# Side-chain changes in a nanobody directed at a radical SAM protein

The target is a radical SAM protein from unclassified Eubacteriales, possibly a single domain of it. Its binding site combines helical and loop residues, and the binder is a 116-residue nanobody. Every structure and binding outcome described here comes from computation, not experiment.

Target sequence: MDNICKNYEKCPIYNETLKEMPSTASYYKKHFCEAGDEGCKKCKRYLVKDKAGKCPERLLPNDSREVDTIIKEHNL

Starting nanobody: EVQLVESGGGLVQAGGSLRLSCAASGSTSSSFEEGWYRQAPGKQRVVVASIFSDGYTYYSNSVKGRFTISRDNAKNTVYLQMNSLKPEDTAVYYCWLLTNYATQYWGQGTQVTVSS

Here is the predicted structure of the unmutated complex.
Amino acid sequence: MDNICKNYEKCPIYNETLKEMPSTASYYKKHFCEAGDEGCKKCKRYLVKDKAGKCPERLLPNDSREVDTIIKEHNL
Amino acid sequence: EVQLVESGGGLVQAGGSLRLSCAASGSTSSSFEEGWYRQAPGKQRVVVASIFSDGYTYYSNSVKGRFTISRDNAKNTVYLQMNSLKPEDTAVYYCWLLTNYATQYWGQGTQVTVSS
Repeated sequence: MDNICKNYEKCPIYNETLKEMPSTASYYKKHFCEAGDEGCKKCKRYLVKDKAGKCPERLLPNDSREVDTIIKEHNL
Repeated sequence: EVQLVESGGGLVQAGGSLRLSCAASGSTSSSFEEGWYRQAPGKQRVVVASIFSDGYTYYSNSVKGRFTISRDNAKNTVYLQMNSLKPEDTAVYYCWLLTNYATQYWGQGTQVTVSS
């Protein structure tokens, strides 16, 4: 039973590569990345990767845009 | 657009307390995280504490147990209660707001000086 998002290995949020906003990264980790299936399925990064096969490096889990809009705007 | 105005900084003896306030105005309905960064002379600006729209709080290790962040939603104001102040807390403190669209807003900064 793994509470960690299956995409964790290369995710900048989980791996804390977003160093300039450590409080924000900590929140995303707790409430999205390590929050089981429900947390993972709320994450815009997860949803975009699921649909388009890849995800922009700087996309935030709580981005307010629709998935299809993100895909179009980032040419995914 | 959001404007942030800090108040409450000043000079205090070590061991003392200060309460900083950050009043937000403008289009605040999309705020996700609000909080405080500080910059000591010759150092990088670093996070001190933040409060998220769901009430979750974050504190840097250097201030845990001494500082408390809180938010008054009716006043669109975030407070930082700073207790047991140390000379190492001397810095310019900046109010900061992050939106759901990843837009950042910064206040002008307020000086906090802790004398030994």

Numbering runs sequentially along each chain, without an antibody scheme. The site includes the target's helical Ser23, Thr24, Tyr27 and His31, the adjacent Met21, and a loop from Arg58 to Arg65. All changes are in the binder, and each mutant is built from and compared with the best design so far, initially the starting nanobody.

## 1. Position 104

Glutamine 104, which grazes target Met21 from CDR3, changes to glutamate. This is predicted to neither help nor hurt binding, and it is not kept. Glu104 packs against Met21 and binder Ser50 gains a hydrogen bond to target Ser23, but binder Leu98 loses Met21, perhaps cancelling the gains.

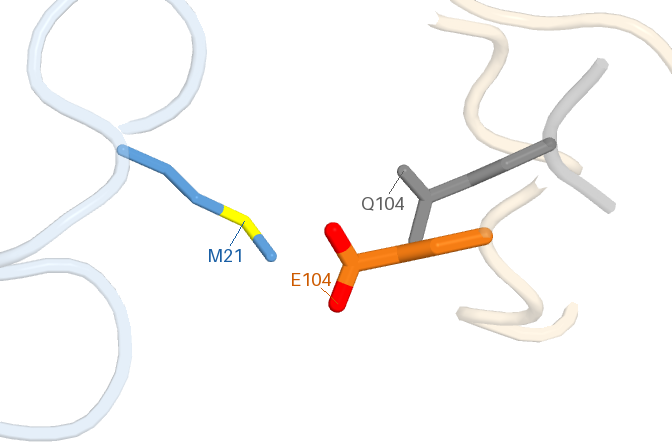
Glutamine 104 to glutamate beside target Met21, with the old side chain gray, the new one orange and target residues blue. Only one of the repeated predictions is pictured each time, with dashes for its possible hydrogen bonds; the description keeps to bonds found in a majority of the models.

## 2. Position 100

Asparagine 100, hydrogen-bonded to target Asn62, changes to glutamine. The modelled mutant associates about as readily as the best design so far, which stays. The longer amide bonds to target Ser64 instead, apparently an even trade.

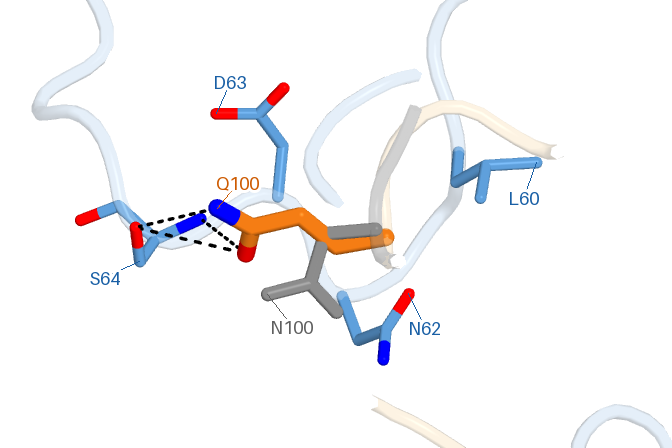
Asparagine 100 to glutamine near target Asn62 and Ser64, with the old binder laid onto the new pose.

## 3. Positions 33, 53, 57 and 102

The changes are glutamate 33 to glycine, serine 53 to isoleucine, threonine 57 to isoleucine and alanine 102 to glycine. Glu33 hydrogen-bonds to target Ser23 and Thr24, Ala102 packs against target Leu60, and the others make no consistent contact.

This mutant is a weaker predicted binder and is dropped. No reliable pose emerges, though the glycines may cost both contact and rigidity.

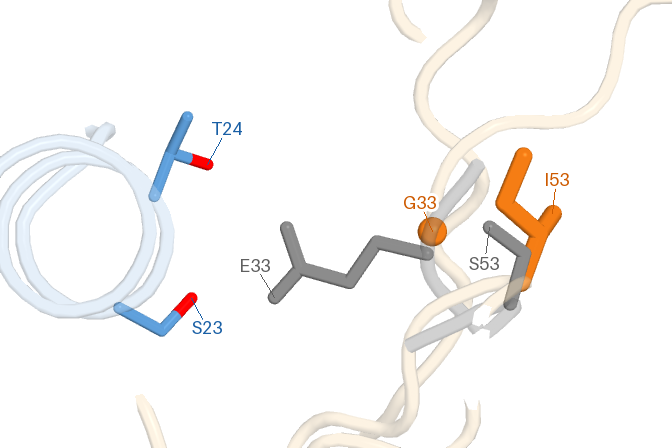
Glutamate 33 to glycine and serine 53 to isoleucine, with target Ser23 and Thr24.

## 4. Positions 50, 52, 58 and 104

Serine 50 changes to histidine, phenylalanine 52 to leucine, tyrosine 58 to leucine and glutamine 104 to tryptophan. On the target, Phe52 covers Thr24 and Tyr27, Tyr58 covers Ser23 and Ser26, Ser50 brushes Ser23, and Gln104 brushes Met21.

The set weakens the predicted interaction and is discarded. The pose is uncertain, but losing two rings from the helix face is a plausible cause.

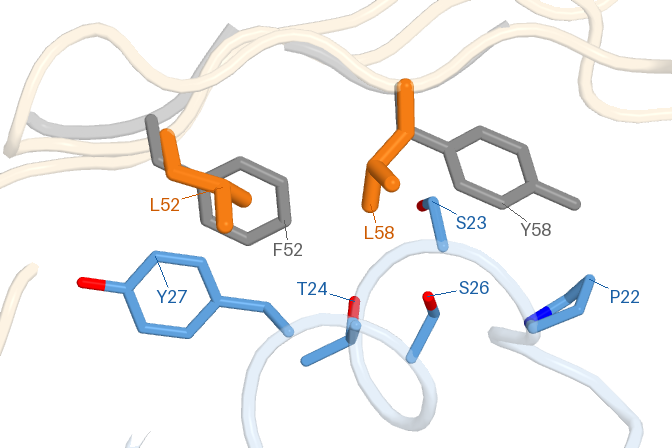
Phenylalanine 52 and tyrosine 58 to leucine, overlaid on the earlier pose beside target Ser23, Thr24 and Tyr27.

## 5. Positions 33, 54, 58 and 101

The changes are glutamate 33 to lysine, aspartate 54 to glutamate, tyrosine 58 to histidine and tyrosine 101 to asparagine. Glu33 and Tyr58 meet the target helix around Ser23, Asp54 hydrogen-bonds to target Tyr27, and Tyr101 grazes target Ser64.

Incorporating them sharply reduces predicted affinity, so none is kept. Without a dependable pose, the charge reversal cannot be singled out.

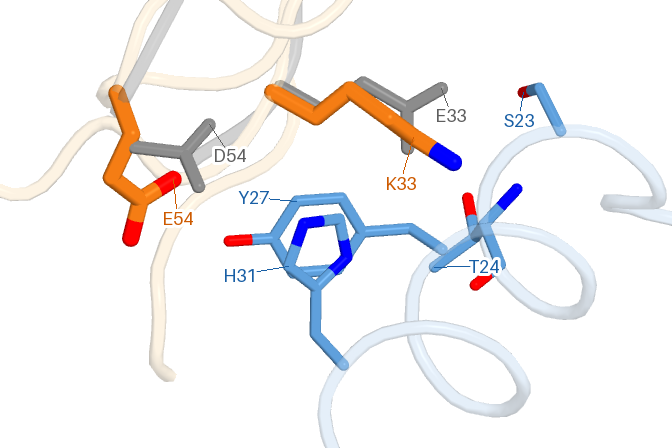
Aspartate 54 to glutamate and glutamate 33 to lysine, overlaid on the earlier pose near target Thr24 and Tyr27.

## 6. Positions 31, 33, 53 and 104

Serines 31 and 53 change to isoleucine, glutamate 33 to proline and glutamine 104 to glutamate. The serines lack stable contacts, Glu33 bonds to target Ser23 and Thr24, and Gln104 grazes target Met21.

The target is predicted to find this an essentially unchanged partner, and it is set aside. The pose shifts, with Pro33 against target Thr24. Binder Phe32 leaves target Tyr27, Tyr28 and Asn62 while binder Tyr101 reaches target Arg58 and Leu59, seemingly balancing the loss.

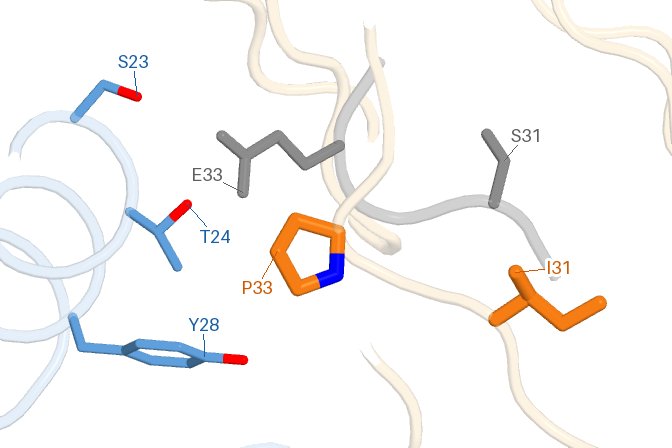
Glutamate 33 to proline and serine 31 to isoleucine, with target Ser23, Thr24 and Tyr28.

## 7. Positions 33, 50, 58 and 98

The changes are glutamate 33 to tyrosine, serine 50 to valine, tyrosine 58 to glutamine and leucine 98 to lysine. The first three adjoin target Ser23, while Leu98 packs against target Met21 and Thr24.

Together they badly hurt predicted binding and are dropped. No trustworthy pose results, although lysine may suit a nonpolar contact poorly.

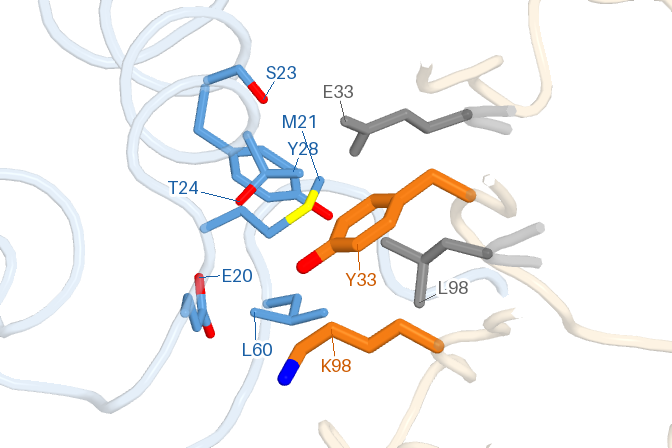
Glutamate 33 to tyrosine and leucine 98 to lysine, near target Met21 and Thr24.

## 8. Position 56

Tyrosine 56, lying against target Tyr27, Lys30 and His31, changes to arginine. The modelled mutant associates less readily and is not kept. Its pose is unresolved, but arginine probably sacrifices ring packing while bringing positive charge near Lys30.

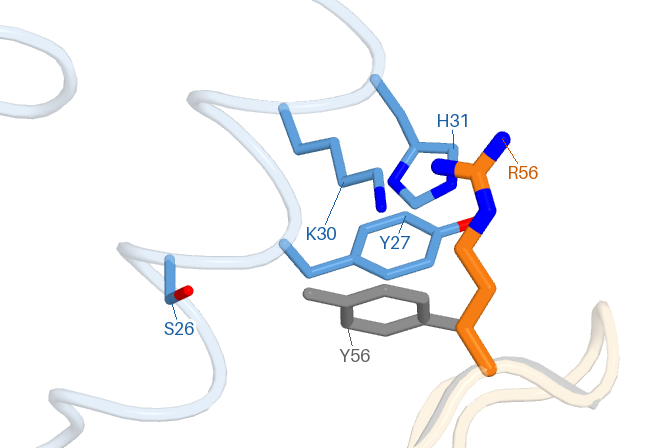
Tyrosine 56 to arginine, overlaid on the earlier pose beside target Tyr27, Lys30 and His31.

## 9. Positions 52, 98, 101 and 104

Phenylalanine 52 changes to asparagine, leucine 98 to phenylalanine, tyrosine 101 to methionine and glutamine 104 to glutamate. Phe52 and Leu98 share target Thr24, while Tyr101 and Gln104 skim target Ser64 and Met21 respectively.

This is a much weaker predicted binder and is discarded. No pose is reliable, though disturbed packing around Thr24 could contribute.

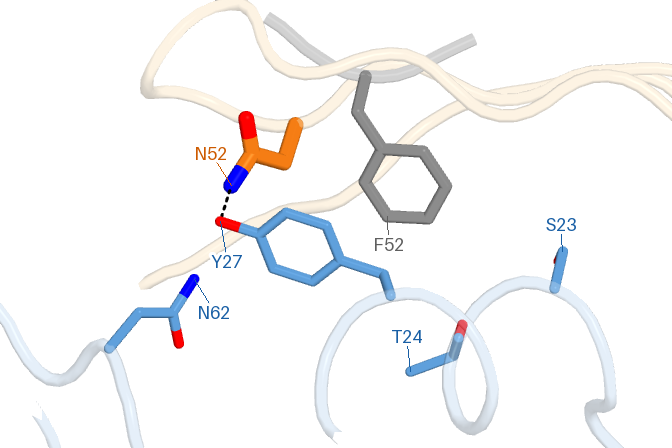
Phenylalanine 52 to asparagine, near target Thr24 and Tyr27.

## 10. Positions 32, 52, 102 and 104

The changes are phenylalanine 32 to threonine, phenylalanine 52 to asparagine, alanine 102 to isoleucine and glutamine 104 to leucine. Both rings contact target Tyr27, Ala102 meets target Leu60, and Gln104 grazes target Met21.

They weaken the predicted interaction and are dropped. The pose is again uncertain, but small polar residues may replace the rings poorly.

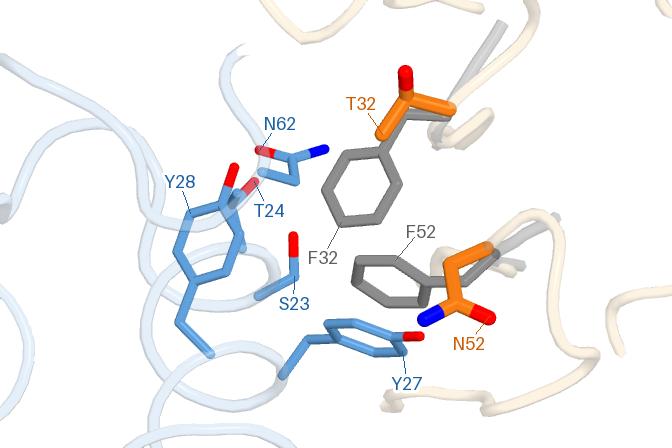
Phenylalanine 32 to threonine and phenylalanine 52 to asparagine, overlaid on the earlier pose near target Tyr27 and Tyr28.

## 11. Position 33

Glutamate 33, the CDR1 residue bonded to target Ser23 and Thr24, changes to proline. Incorporating this greatly boosts predicted affinity, making it the best design so far.

Pro33 only brushes target Tyr28, Leu60 and Asn62, and binder Phe32 loses its packing as the pose shifts. However, binder Ser53 now bonds to Asn62, Leu98 packs against Leu60, and Asn100 pairs backbone to backbone with Leu60. Proline probably helps indirectly, seating the binder against the target loop. The other changes in mutant 6 apparently masked this benefit.

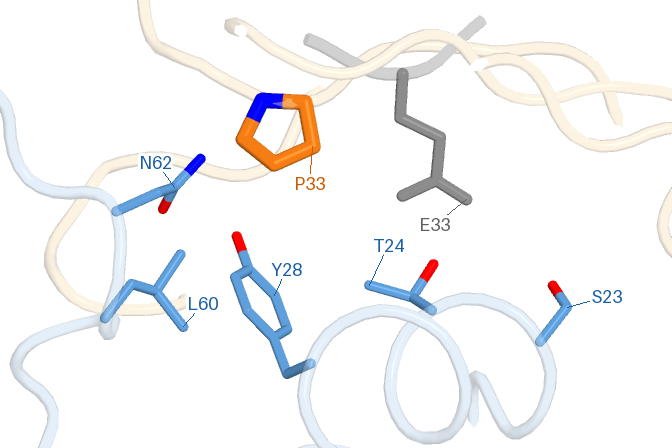
Glutamate 33 to proline, with target Thr24, Tyr28, Leu60 and Asn62.

## 12. Positions 33, 100, 102 and 104

Proline 33 changes to isoleucine, asparagine 100 to arginine, alanine 102 to glycine and glutamine 104 to glutamate. On the target, Pro33 brushes Leu60, Asn100 bonds to Leu60 and Asp63, Ala102 meets Arg58 and Leu60, and Gln104 packs against Met21.

The target is predicted to find this a far looser partner, and it is discarded. No dependable pose remains, possibly because the fit to the loop is disrupted.

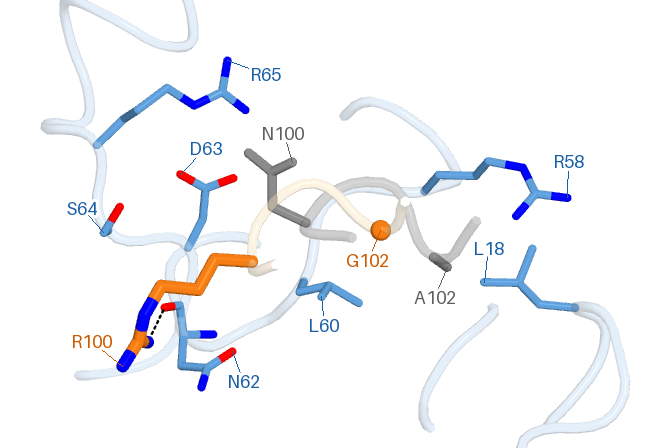
Asparagine 100 to arginine and alanine 102 to glycine, near target Arg58, Leu60 and Asp63.

## 13. Position 31

Serine 31, lightly touching target Asn62 and Ser64, changes to arginine. This hurts predicted binding and is not kept. Arg31 finds no consistent partner, although so small a loss of contact hardly explains the result.

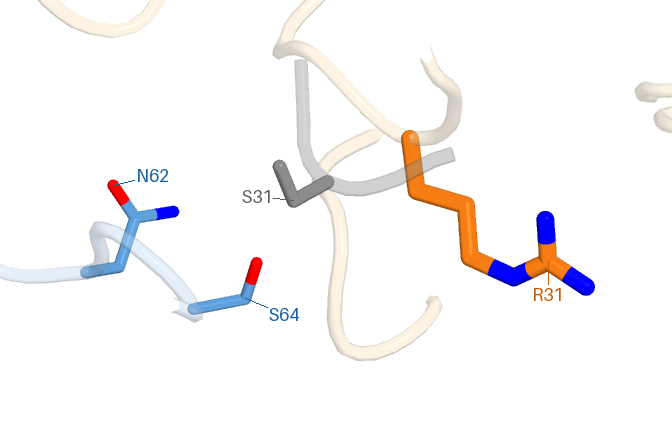
Serine 31 to arginine, with target Asn62 and Ser64.

## 14. Position 54

Aspartate 54, which packs against and hydrogen-bonds to target Tyr27, changes to asparagine. The modelled mutant associates less readily and is dropped. The packing survives but the bond does not, suggesting that a carboxylate better accepts the tyrosine's hydroxyl hydrogen.

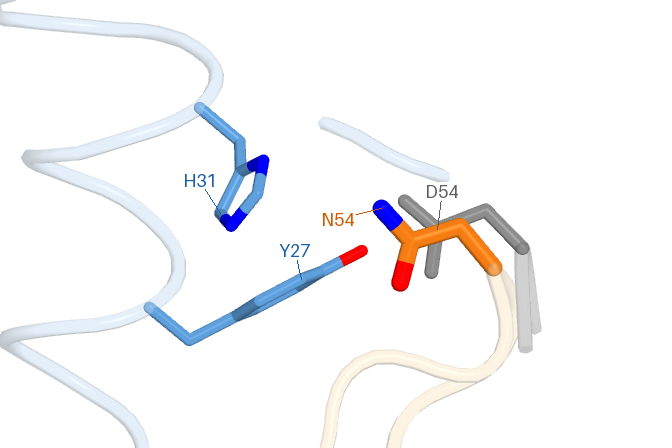
Aspartate 54 to asparagine, with target Tyr27 and His31.

## 15. Positions 31, 53, 58 and 96

The changes are serine 31 to arginine, serine 53 to asparagine, tyrosine 58 to phenylalanine and tryptophan 96 to tyrosine. Ser31 grazes target Asn62, Ser53 bonds to it, and Tyr58 and Trp96 pack against target Ser23 and Met21 respectively.

This is a much stronger predicted binder and becomes the best design so far. Arg31 bonds to Asn62, Asn53 engages that residue's side chain and backbone, and both rings keep their partners. Binder Glu34 and Ser50 gain bonds to target Thr24 and Ser23. The richer network plausibly explains the gain, but no single change can be credited, and Arg31 alone was unfavorable.

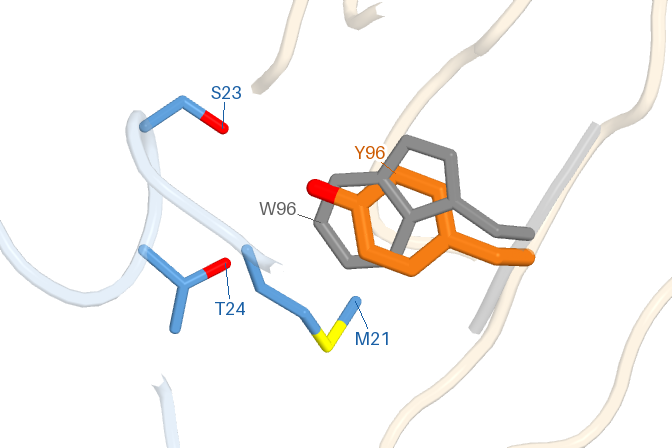
Tryptophan 96 to tyrosine, with target Met21, Ser23 and Thr24.

## 16. Position 52

Phenylalanine 52, resting on target Thr24 and Tyr27, changes to glutamate. This greatly weakens the predicted interaction and is discarded. Glu52 retains only Tyr27, and binder Glu34, Ser50 and Asn53 each lose a hydrogen bond, suggesting that the ring supports its neighbors.

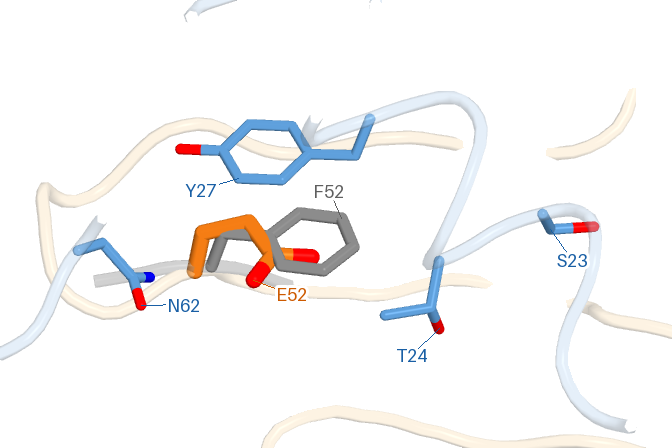
Phenylalanine 52 to glutamate, near target Thr24 and Tyr27.

## 17. Positions 56, 58, 101 and 102

Tyrosine 56 changes to aspartate, phenylalanine 58 to glutamine, tyrosine 101 to valine and alanine 102 to tryptophan. On the target, Tyr56 covers Tyr27 and His31, Phe58 covers Ser23, Tyr101 contacts Arg58, Leu59, Arg65 and His74, and Ala102 meets Arg58 and Leu60.

Incorporating these sharply reduces predicted affinity, and none is kept. The pose is unresolved, though three lost rings and a bulky tryptophan could all contribute.

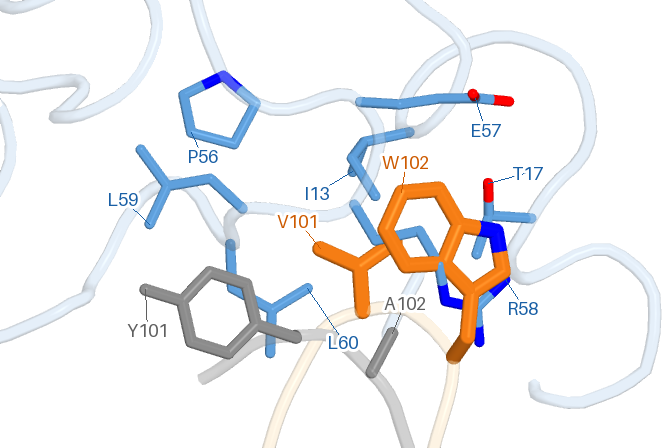
Tyrosine 101 to valine and alanine 102 to tryptophan, overlaid on the earlier pose beside target Arg58, Leu59 and Leu60.

## 18. Position 52

Phenylalanine 52, packed against target Thr24 and Tyr27, changes to leucine. The target is predicted to find this a far looser partner, and it is dropped. Leu52 loses Thr24, and binder Arg31, Glu34 and Ser50 lose their hydrogen bonds, despite some new packing elsewhere. Hydrophobicity alone seems insufficient, and the ring's shape probably matters.

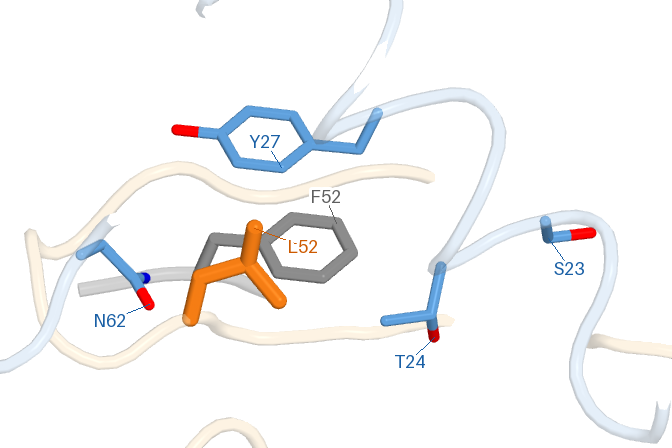
Phenylalanine 52 to leucine, near target Thr24 and Tyr27.

## The final design and what the target favors

The best design overall is mutant 15, carrying Arg31, Pro33, Asn53, Phe58 and Tyr96. It is predicted to bind far better than the start, with a confidently modelled interface.

Final sequence: EVQLVESGGGLVQAGGSLRLSCAASGSTSSRFPEGWYRQAPGKQRVVVASIFNDGYTFYSNSVKGRFTISRDNAKNTVYLQMNSLKPEDTAVYYCYLLTNYATQYWGQGTQVTVSS

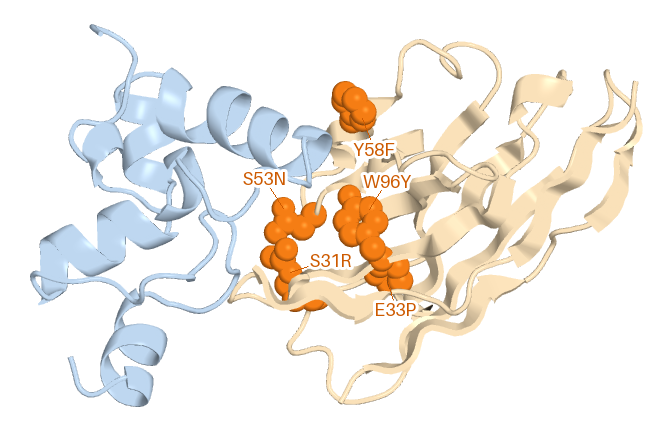
The final complex, with the target pale blue, the binder pale orange and the changed side chains as orange spheres.

Against the target helix, the predictions favor binder Phe52, Tyr56 and Asp54 around Tyr27, with Glu34 and Ser50 bonding to Thr24 and Ser23. Binder Tyr96 and Leu98 supply packing against target Met21.

Against the target loop, they favor the pose obtained with binder Pro33. Here binder Arg31 and Asn53 bond to target Asn62, while Asn100, Tyr101 and Ala102 follow the loop through backbone and side-chain contacts. Support for these five residues is collective rather than individual.

The predictions disfavor leucine or glutamate at binder position 52, arginine at 56, asparagine at 54, and arginine at 31 without its accompanying changes.